Scientist: The target is a stress-response A/B barrel domain-containing protein from Acidobacteriota.

Target sequence: MIVHVVLFRPRPDVSDAEREGLLESMRVAAREVPSVRGFRIGAHLDPPPTYVLGGFPSFPWIALLEFDDTAGLQAYLTHPLHRDLGTRFNATAEAALIYDYEIAEAMK

Starting minibinder: QMSLKEISKEAGPLVKELAKAGELSESLFYINDDGEVYFPMTAETKAAVRKVGEKNPEFKELVEEIWASQV

Colleague: The structures and binding outcomes here are all computed, and none comes from a measurement.

Scientist: Would you expect A68S to loosen this binder's hold on the target?

Colleague: No, the predicted hold is about the same. Ala68, in the binder's third helix, rests against Gly86 in a target helix. Serine keeps that contact and adds a hydrogen bond to the glycine's backbone, which may only repay the cost of taking the hydroxyl out of water. Alanine stays.

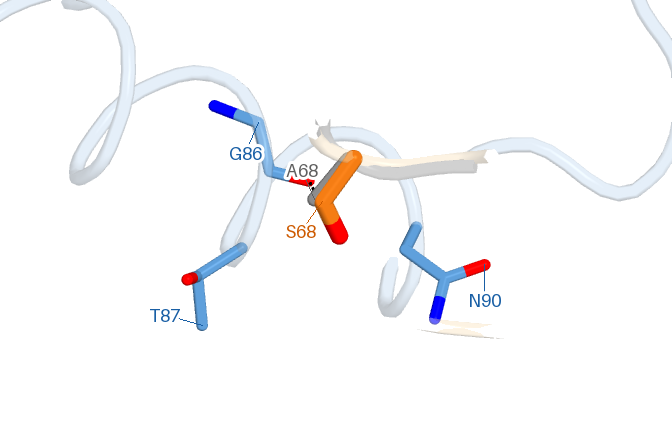
A68S near the target's Gly86, Thr87 and Asn90, with the old side chain gray, the new one orange and target residues blue. These views use one predicted model apiece and draw its polar contacts as dashes; only those that persist from model to model count as bonds in the text.

Scientist: Would E64D help or hurt the interaction?

Colleague: It's predicted to help. Glu64, also in the third helix, hydrogen-bonds to the target's Asn90 through its backbone. Aspartate uses its side chain instead, so the shorter reach seems to place the carboxylate well. The binder's Gln1 and Ala43 also gain contact with the target's Arg83 and Glu94, respectively. This becomes the working design.

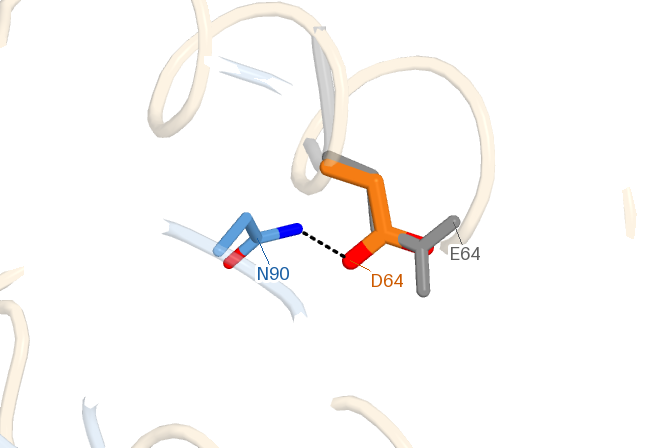
E64D beside the target's Asn90.

Scientist: Could W67I give the binder a tighter hold?

Colleague: No, the modelled hold is far looser. Isoleucine lies against the target's Asn90, as Trp67 does, but the binder's Ala43 loses its side-chain contact with the target's Glu94, and Gln70 parts from the target's Ile98. The large ring may brace the third helix and its surroundings. We keep tryptophan.

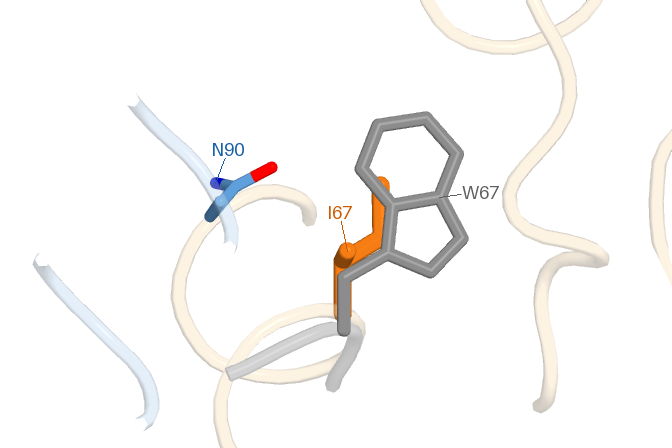
W67I beside the target's Asn90.

Scientist: Would you expect T42I to weaken binding?

Colleague: Yes, it's predicted to weaken. Thr42 sits in a binder loop and only grazes Glu94 and Ala95 on a target strand, as does isoleucine. The binder's Glu65 even gains a salt bridge to the target's Arg83, so the contacts don't explain the loss. Threonine stays, and its hydroxyl may help cap the helix that follows.

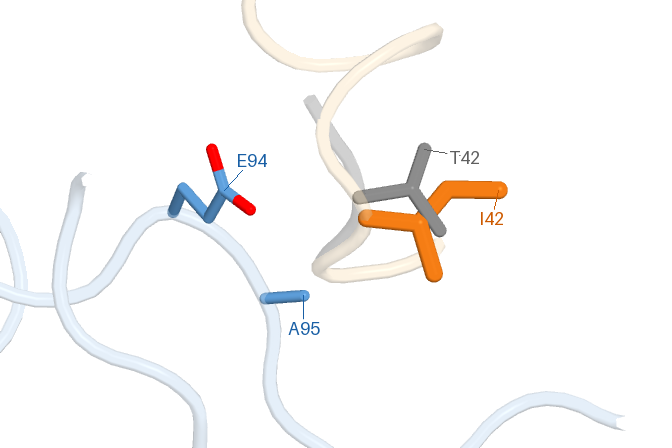
T42I near the target's Glu94 and Ala95.

Scientist: Does W67Q help or hurt?

Colleague: It hurts badly in the prediction. Trp67 leans on the target's Asn90, but with glutamine the binder has no reliable placement, so I can't describe new contacts. A flexible polar chain presumably can't replace the ring's bulk any more than isoleucine can. The variant is dropped.

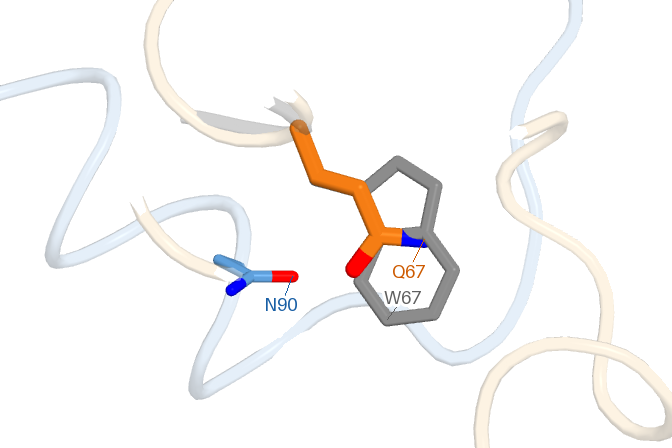
W67Q with the target's Asn90.

Scientist: Could M41I/A68I tighten the hold?

Colleague: Yes, a tighter hold is predicted. In the binder's loop, Ile41 trades methionine's contact with the target's Phe89 for one with Ala95, keeping both the packing and the backbone hydrogen bond with Ala96. Ile68 spreads across the target's Gly86, Thr87 and Asn90, where alanine reaches only Gly86. Glycine has no side chain, so it plausibly leaves room for a larger partner.

The binder's Glu65 also pairs with the target's Arg83, while the contacts gained by Gln1 and Ala43 go. This variant can't divide the credit, and both edits enter the working design.

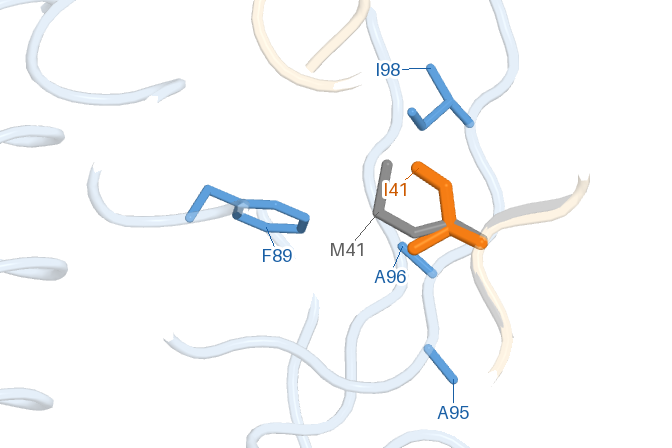
M41I among the target's Phe89, Ala95, Ala96 and Ile98.

Scientist: In that background, would you expect W67I to loosen the hold?

Colleague: Yes, the computed hold loosens. Either side chain at 67 touches the target's Asn90, but with isoleucine the neighboring Ile68 loses its own contact there. The binder's Ala43 regains the target's Glu94, which evidently doesn't compensate. Tryptophan again seems to position other residues, and it stays.

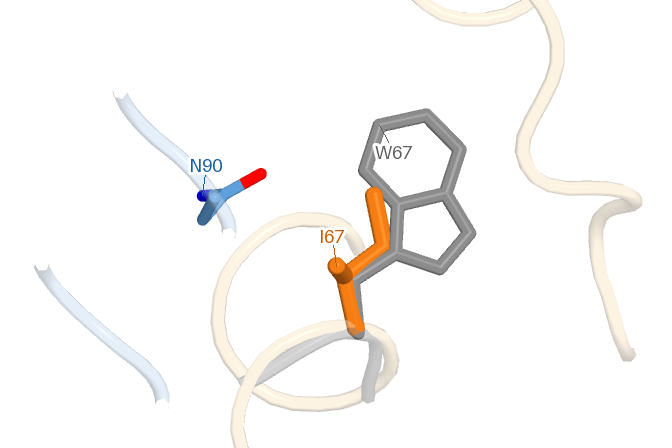
W67I next to the target's Asn90.

Scientist: Would E17K/F39I help or hurt?

Colleague: Help, according to the prediction. Position 17 is in the binder's first helix and 39 is in a loop, and neither makes lasting contact with the target before or after. The charge reversal or the smaller hydrophobic side chain might suit the binder's own fold, but the contacts offer no explanation. Both edits are carried forward.

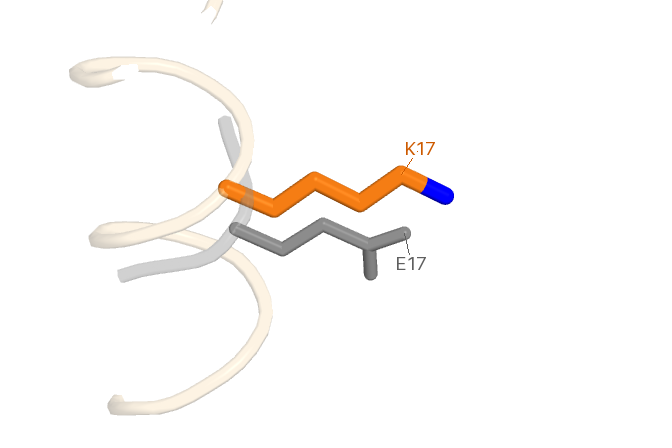
E17K, with no target residue close enough to be drawn.

Scientist: Could K46E/E65L give a firmer grip?

Colleague: No, the predicted grip is far weaker, and the binder finds no dependable position. Lys46, in its second helix, normally hydrogen-bonds to the backbone of the target's Asn90 and Ala93, and to Asn90's side chain. Glutamate can't donate to backbone carbonyls, and leucine can't replace Glu65's salt bridge with the target's Arg83. Either loss could matter, and neither edit is kept.

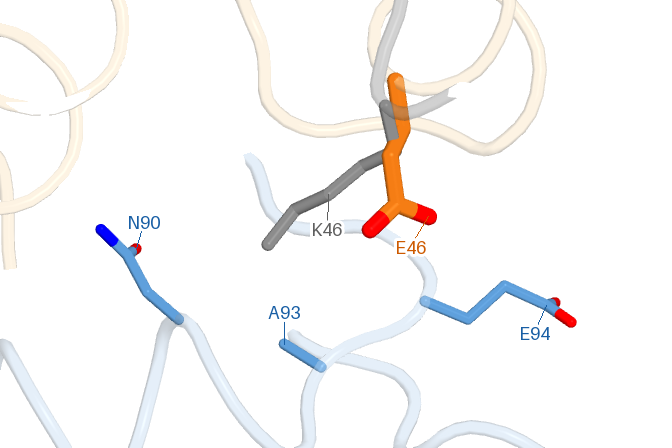
K46E with the target's Asn90, Ala93 and Glu94.

Scientist: Would you expect A43H/I68A to loosen the hold?

Colleague: Yes, the modelled hold is much looser. His43, at the start of the binder's second helix, keeps alanine's backbone hydrogen bond to the target's Glu94. Ala68, though, retains only the target's Gly86, giving up Thr87 and Asn90, and Glu65's salt bridge disappears. The smaller patch is a likely contributor, although histidine may carry its own cost. We discard both.

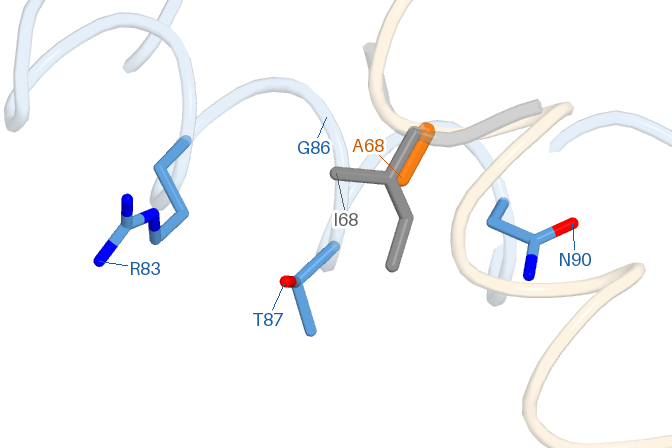
I68A near the target's Arg83, Gly86, Thr87 and Asn90.

Scientist: Does T42I/E65K help or hurt the interaction?

Colleague: It's predicted to hurt. Ile42 again just brushes the target's Glu94 and Ala95. Lys65 puts a positive charge where glutamate pairs with the target's Arg83, and it makes no stable contact. That looks unfavorable, but T42I is already costly alone, so I can't tell what lysine adds. The working design stands.

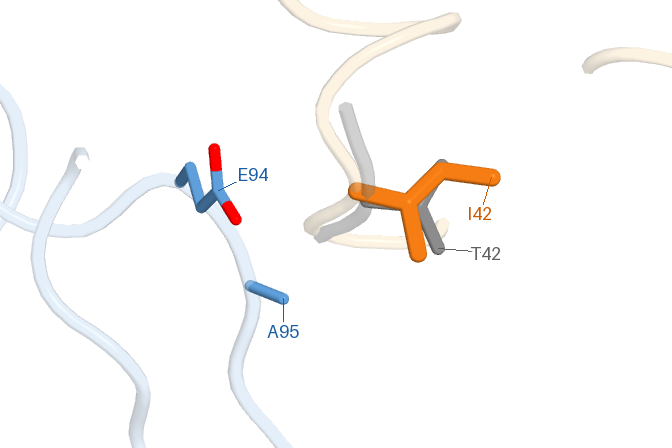
T42I beside the target's Glu94 and Ala95.

Scientist: Could I68S strengthen binding?

Colleague: No, predicted binding is weaker. Serine touches the target's Gly86 and hydrogen-bonds to its backbone, but loses isoleucine's contacts with Thr87 and Asn90. The binder's Glu65 also lets go of the target's Arg83. This lone edit suggests that covering the helix surface is worth more than one hydrogen bond, so Ile68 stays.

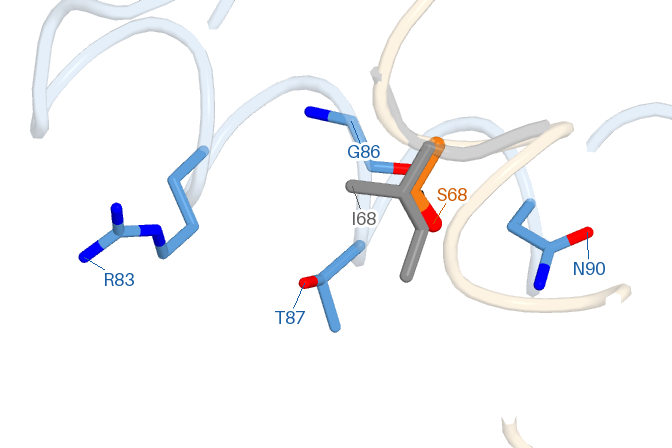
I68S facing the target's Arg83, Gly86, Thr87 and Asn90.

Scientist: Would you expect K46E/I68R to loosen the hold?

Colleague: Yes, drastically, and the prediction settles on no trustworthy arrangement. Glutamate removes Lys46's donor for the target's Asn90 and Ala93 and brings negative charge near its Glu94. Arginine replaces the compact Ile68 with a long positive chain near the target's Arg83. Both variants containing K46E lose their placement, which points toward the lysine without isolating it. Neither edit stays.

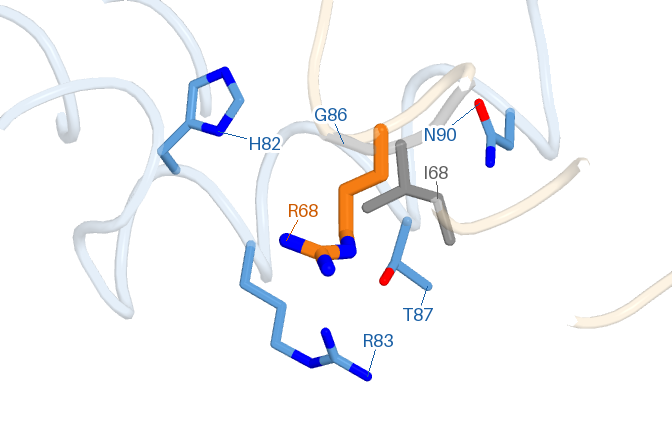
I68R with the target's His82, Arg83, Gly86, Thr87 and Asn90.

Scientist: Would I68A/V71I help or hurt?

Colleague: Hurt, in the prediction. At the binder's tip, Ile71 keeps valine's backbone hydrogen bond to the target's His4 and its contacts with Phe89 and Ile98, and also reaches Val6. But Ala68 shrinks back to Gly86 alone, and the binder's Lys46, Asp64 and Trp67 each lose an interaction with the target's Asn90.

Lys46 picks up the target's Glu94 and Asp64 switches to bonding through its backbone, yet the thinner network around Asn90 probably outweighs the gains. Both edits are dropped, with V71I's own effect unresolved.

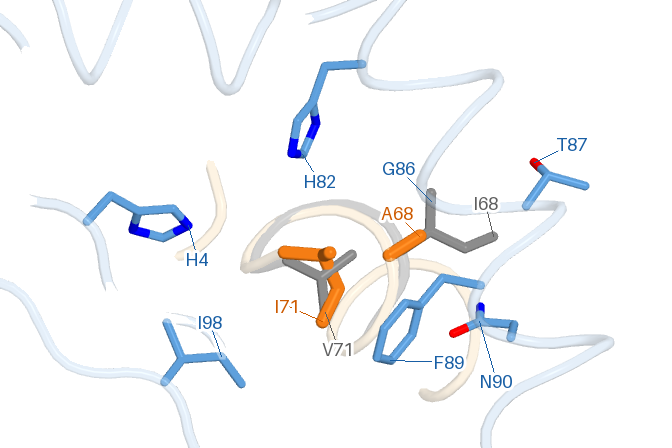
V71I and I68A near the target's His4, Gly86, Thr87, Phe89, Asn90 and Ile98.

Scientist: Could K46R/I68V give a tighter hold?

Colleague: No, the computed hold is looser. Arg46 preserves lysine's hydrogen bonds to the target's Asn90 and Ala93 and adds contact with Glu94. Val68 still touches the target's Gly86, Thr87 and Asn90. Nothing in those contacts accounts for the decline, though valine may fill the space less fully or arginine may fit less neatly. We keep lysine and isoleucine.

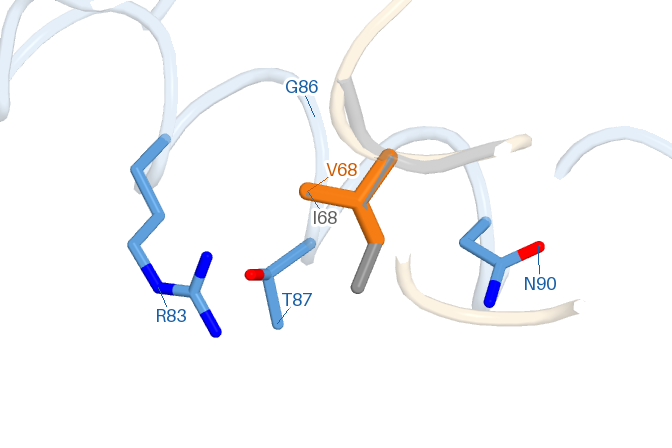
I68V facing the target's Arg83, Gly86, Thr87 and Asn90.

Scientist: Would you expect E65R/Q70D to weaken the interaction?

Colleague: Yes, it's predicted to weaken. Arg65 gives up the salt bridge with the target's Arg83, as like charges would suggest, although the binder's Ile68 now touches that residue. At the end of the third helix, Gln70 lies against the target's Ile98, whereas the shorter, charged aspartate only skims Ile98 and His4. Either edit could be responsible, and neither is adopted.

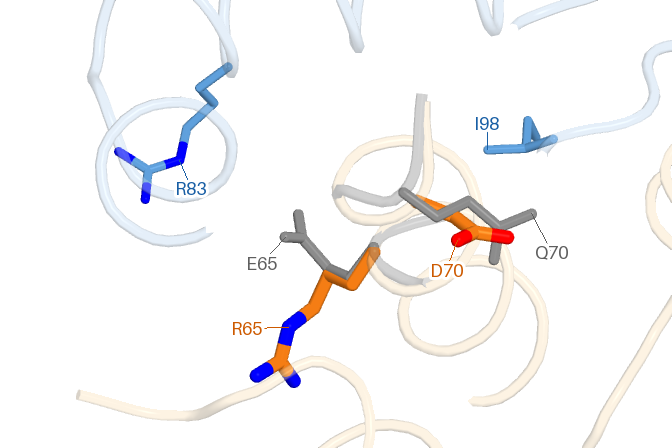
Q70D and E65R near the target's Ile98 and Arg83.

Scientist: Does V15A/A43P help or hurt?

Colleague: It's predicted to help. Position 15, in the binder's first helix, has no persistent target contact as either residue. Proline has no amide hydrogen, and Ala43's backbone bond to the target's Glu94 gives way to the ring resting against that residue. Proline often suits the start of a helix and may stiffen this one, though V15A could contribute too. Both join the working design.

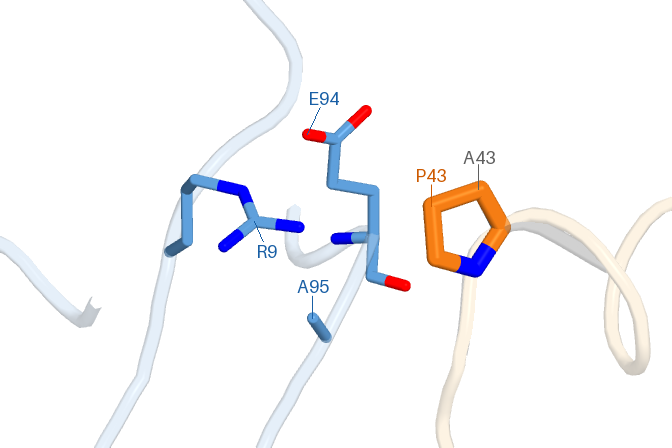
A43P near the target's Arg9, Glu94 and Ala95.

Scientist: Could I7N/W67I tighten the hold?

Colleague: No, the modelled hold is far looser. Position 7 makes no steady target contact either way, though a polar asparagine might unsettle the first helix. Trp67 now only grazes the target's Asn90, and isoleucine contacts it more fully, yet the binder's Ile68 loses Asn90 and Gln70 loses the target's Ile98. That again fits a supporting role for tryptophan. We keep neither edit.

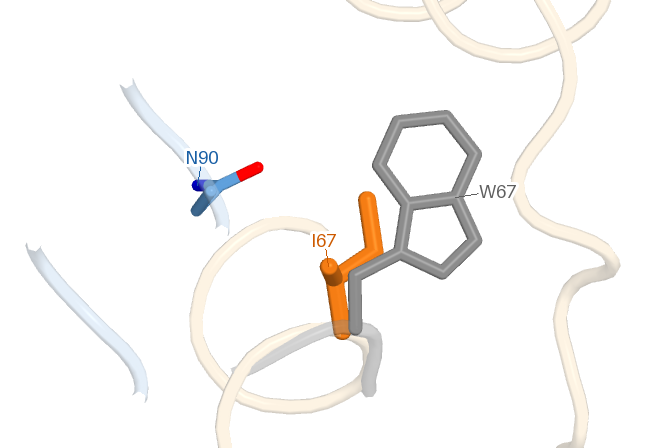
W67I alongside the target's Asn90.

Scientist: Would you expect D64N/V71E to loosen the hold?

Colleague: Yes, by a large margin in the prediction. Asn64 still hydrogen-bonds to the target's Asn90, and Glu71 keeps valine's backbone bond to the target's His4 and its contacts with Phe89 and Ile98. The partners are unchanged, but a carboxylate against those two hydrophobic residues is probably costly. Losing Asp64's charge may matter as well. The variant is set aside.

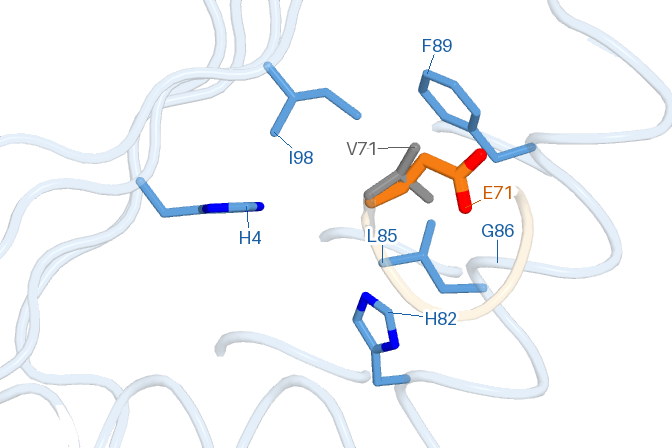
V71E among the target's His4, His82, Leu85, Gly86, Phe89 and Ile98.

Scientist: Which design comes out best overall?

Colleague: The one carrying V15A/E17K/F39I/M41I/A43P/E64D/A68I. It's predicted to bind far better than the start, with a confidently modelled interface.

Its sequence is: QMSLKEISKEAGPLAKKLAKAGELSESLFYINDDGEVYIPITPETKAAVRKVGEKNPEFKELVDEIWISQV

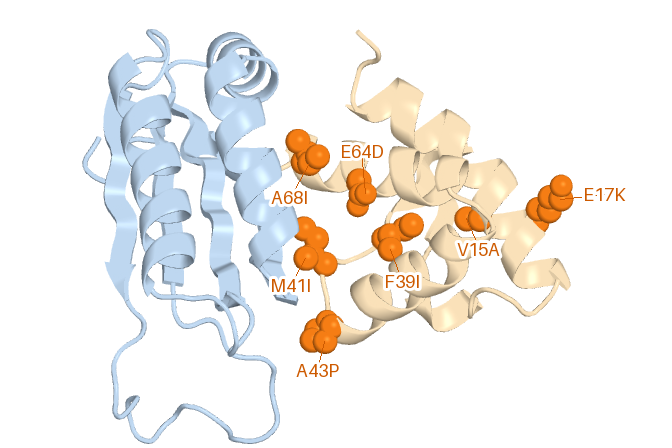
The whole final complex, with the target pale blue, the binder pale orange and side chains that differ from the start as orange spheres.

Scientist: So what does this target want from a binder?

Colleague: The predictions favor surrounding the target's Asn90. The binder's Lys46 donates hydrogen bonds to it and to the Ala93 backbone, the short Asp64 accepts one, and the hydrophobic Ile68 covers it along with Gly86 and Thr87. Nearby, an acidic residue at binder position 65 complements the target's Arg83.

Along the target's strands, they favor Ile41 with its backbone bonded to Ala96, Pro43 against Glu94, Gln70 against Ile98, and a hydrophobic Val71 meeting Phe89 and Ile98 while its backbone bonds to His4. Several of these preferences rest on paired edits, so they are less certain individually. Trp67 and Thr42 are worth keeping despite their slight direct contact.

The predictions argue against replacing that tryptophan with isoleucine or glutamine, putting isoleucine at 42, or shrinking Ile68. More tentatively, avoid negative charge at 46, 70 or 71 and positive charge at 65 or 68.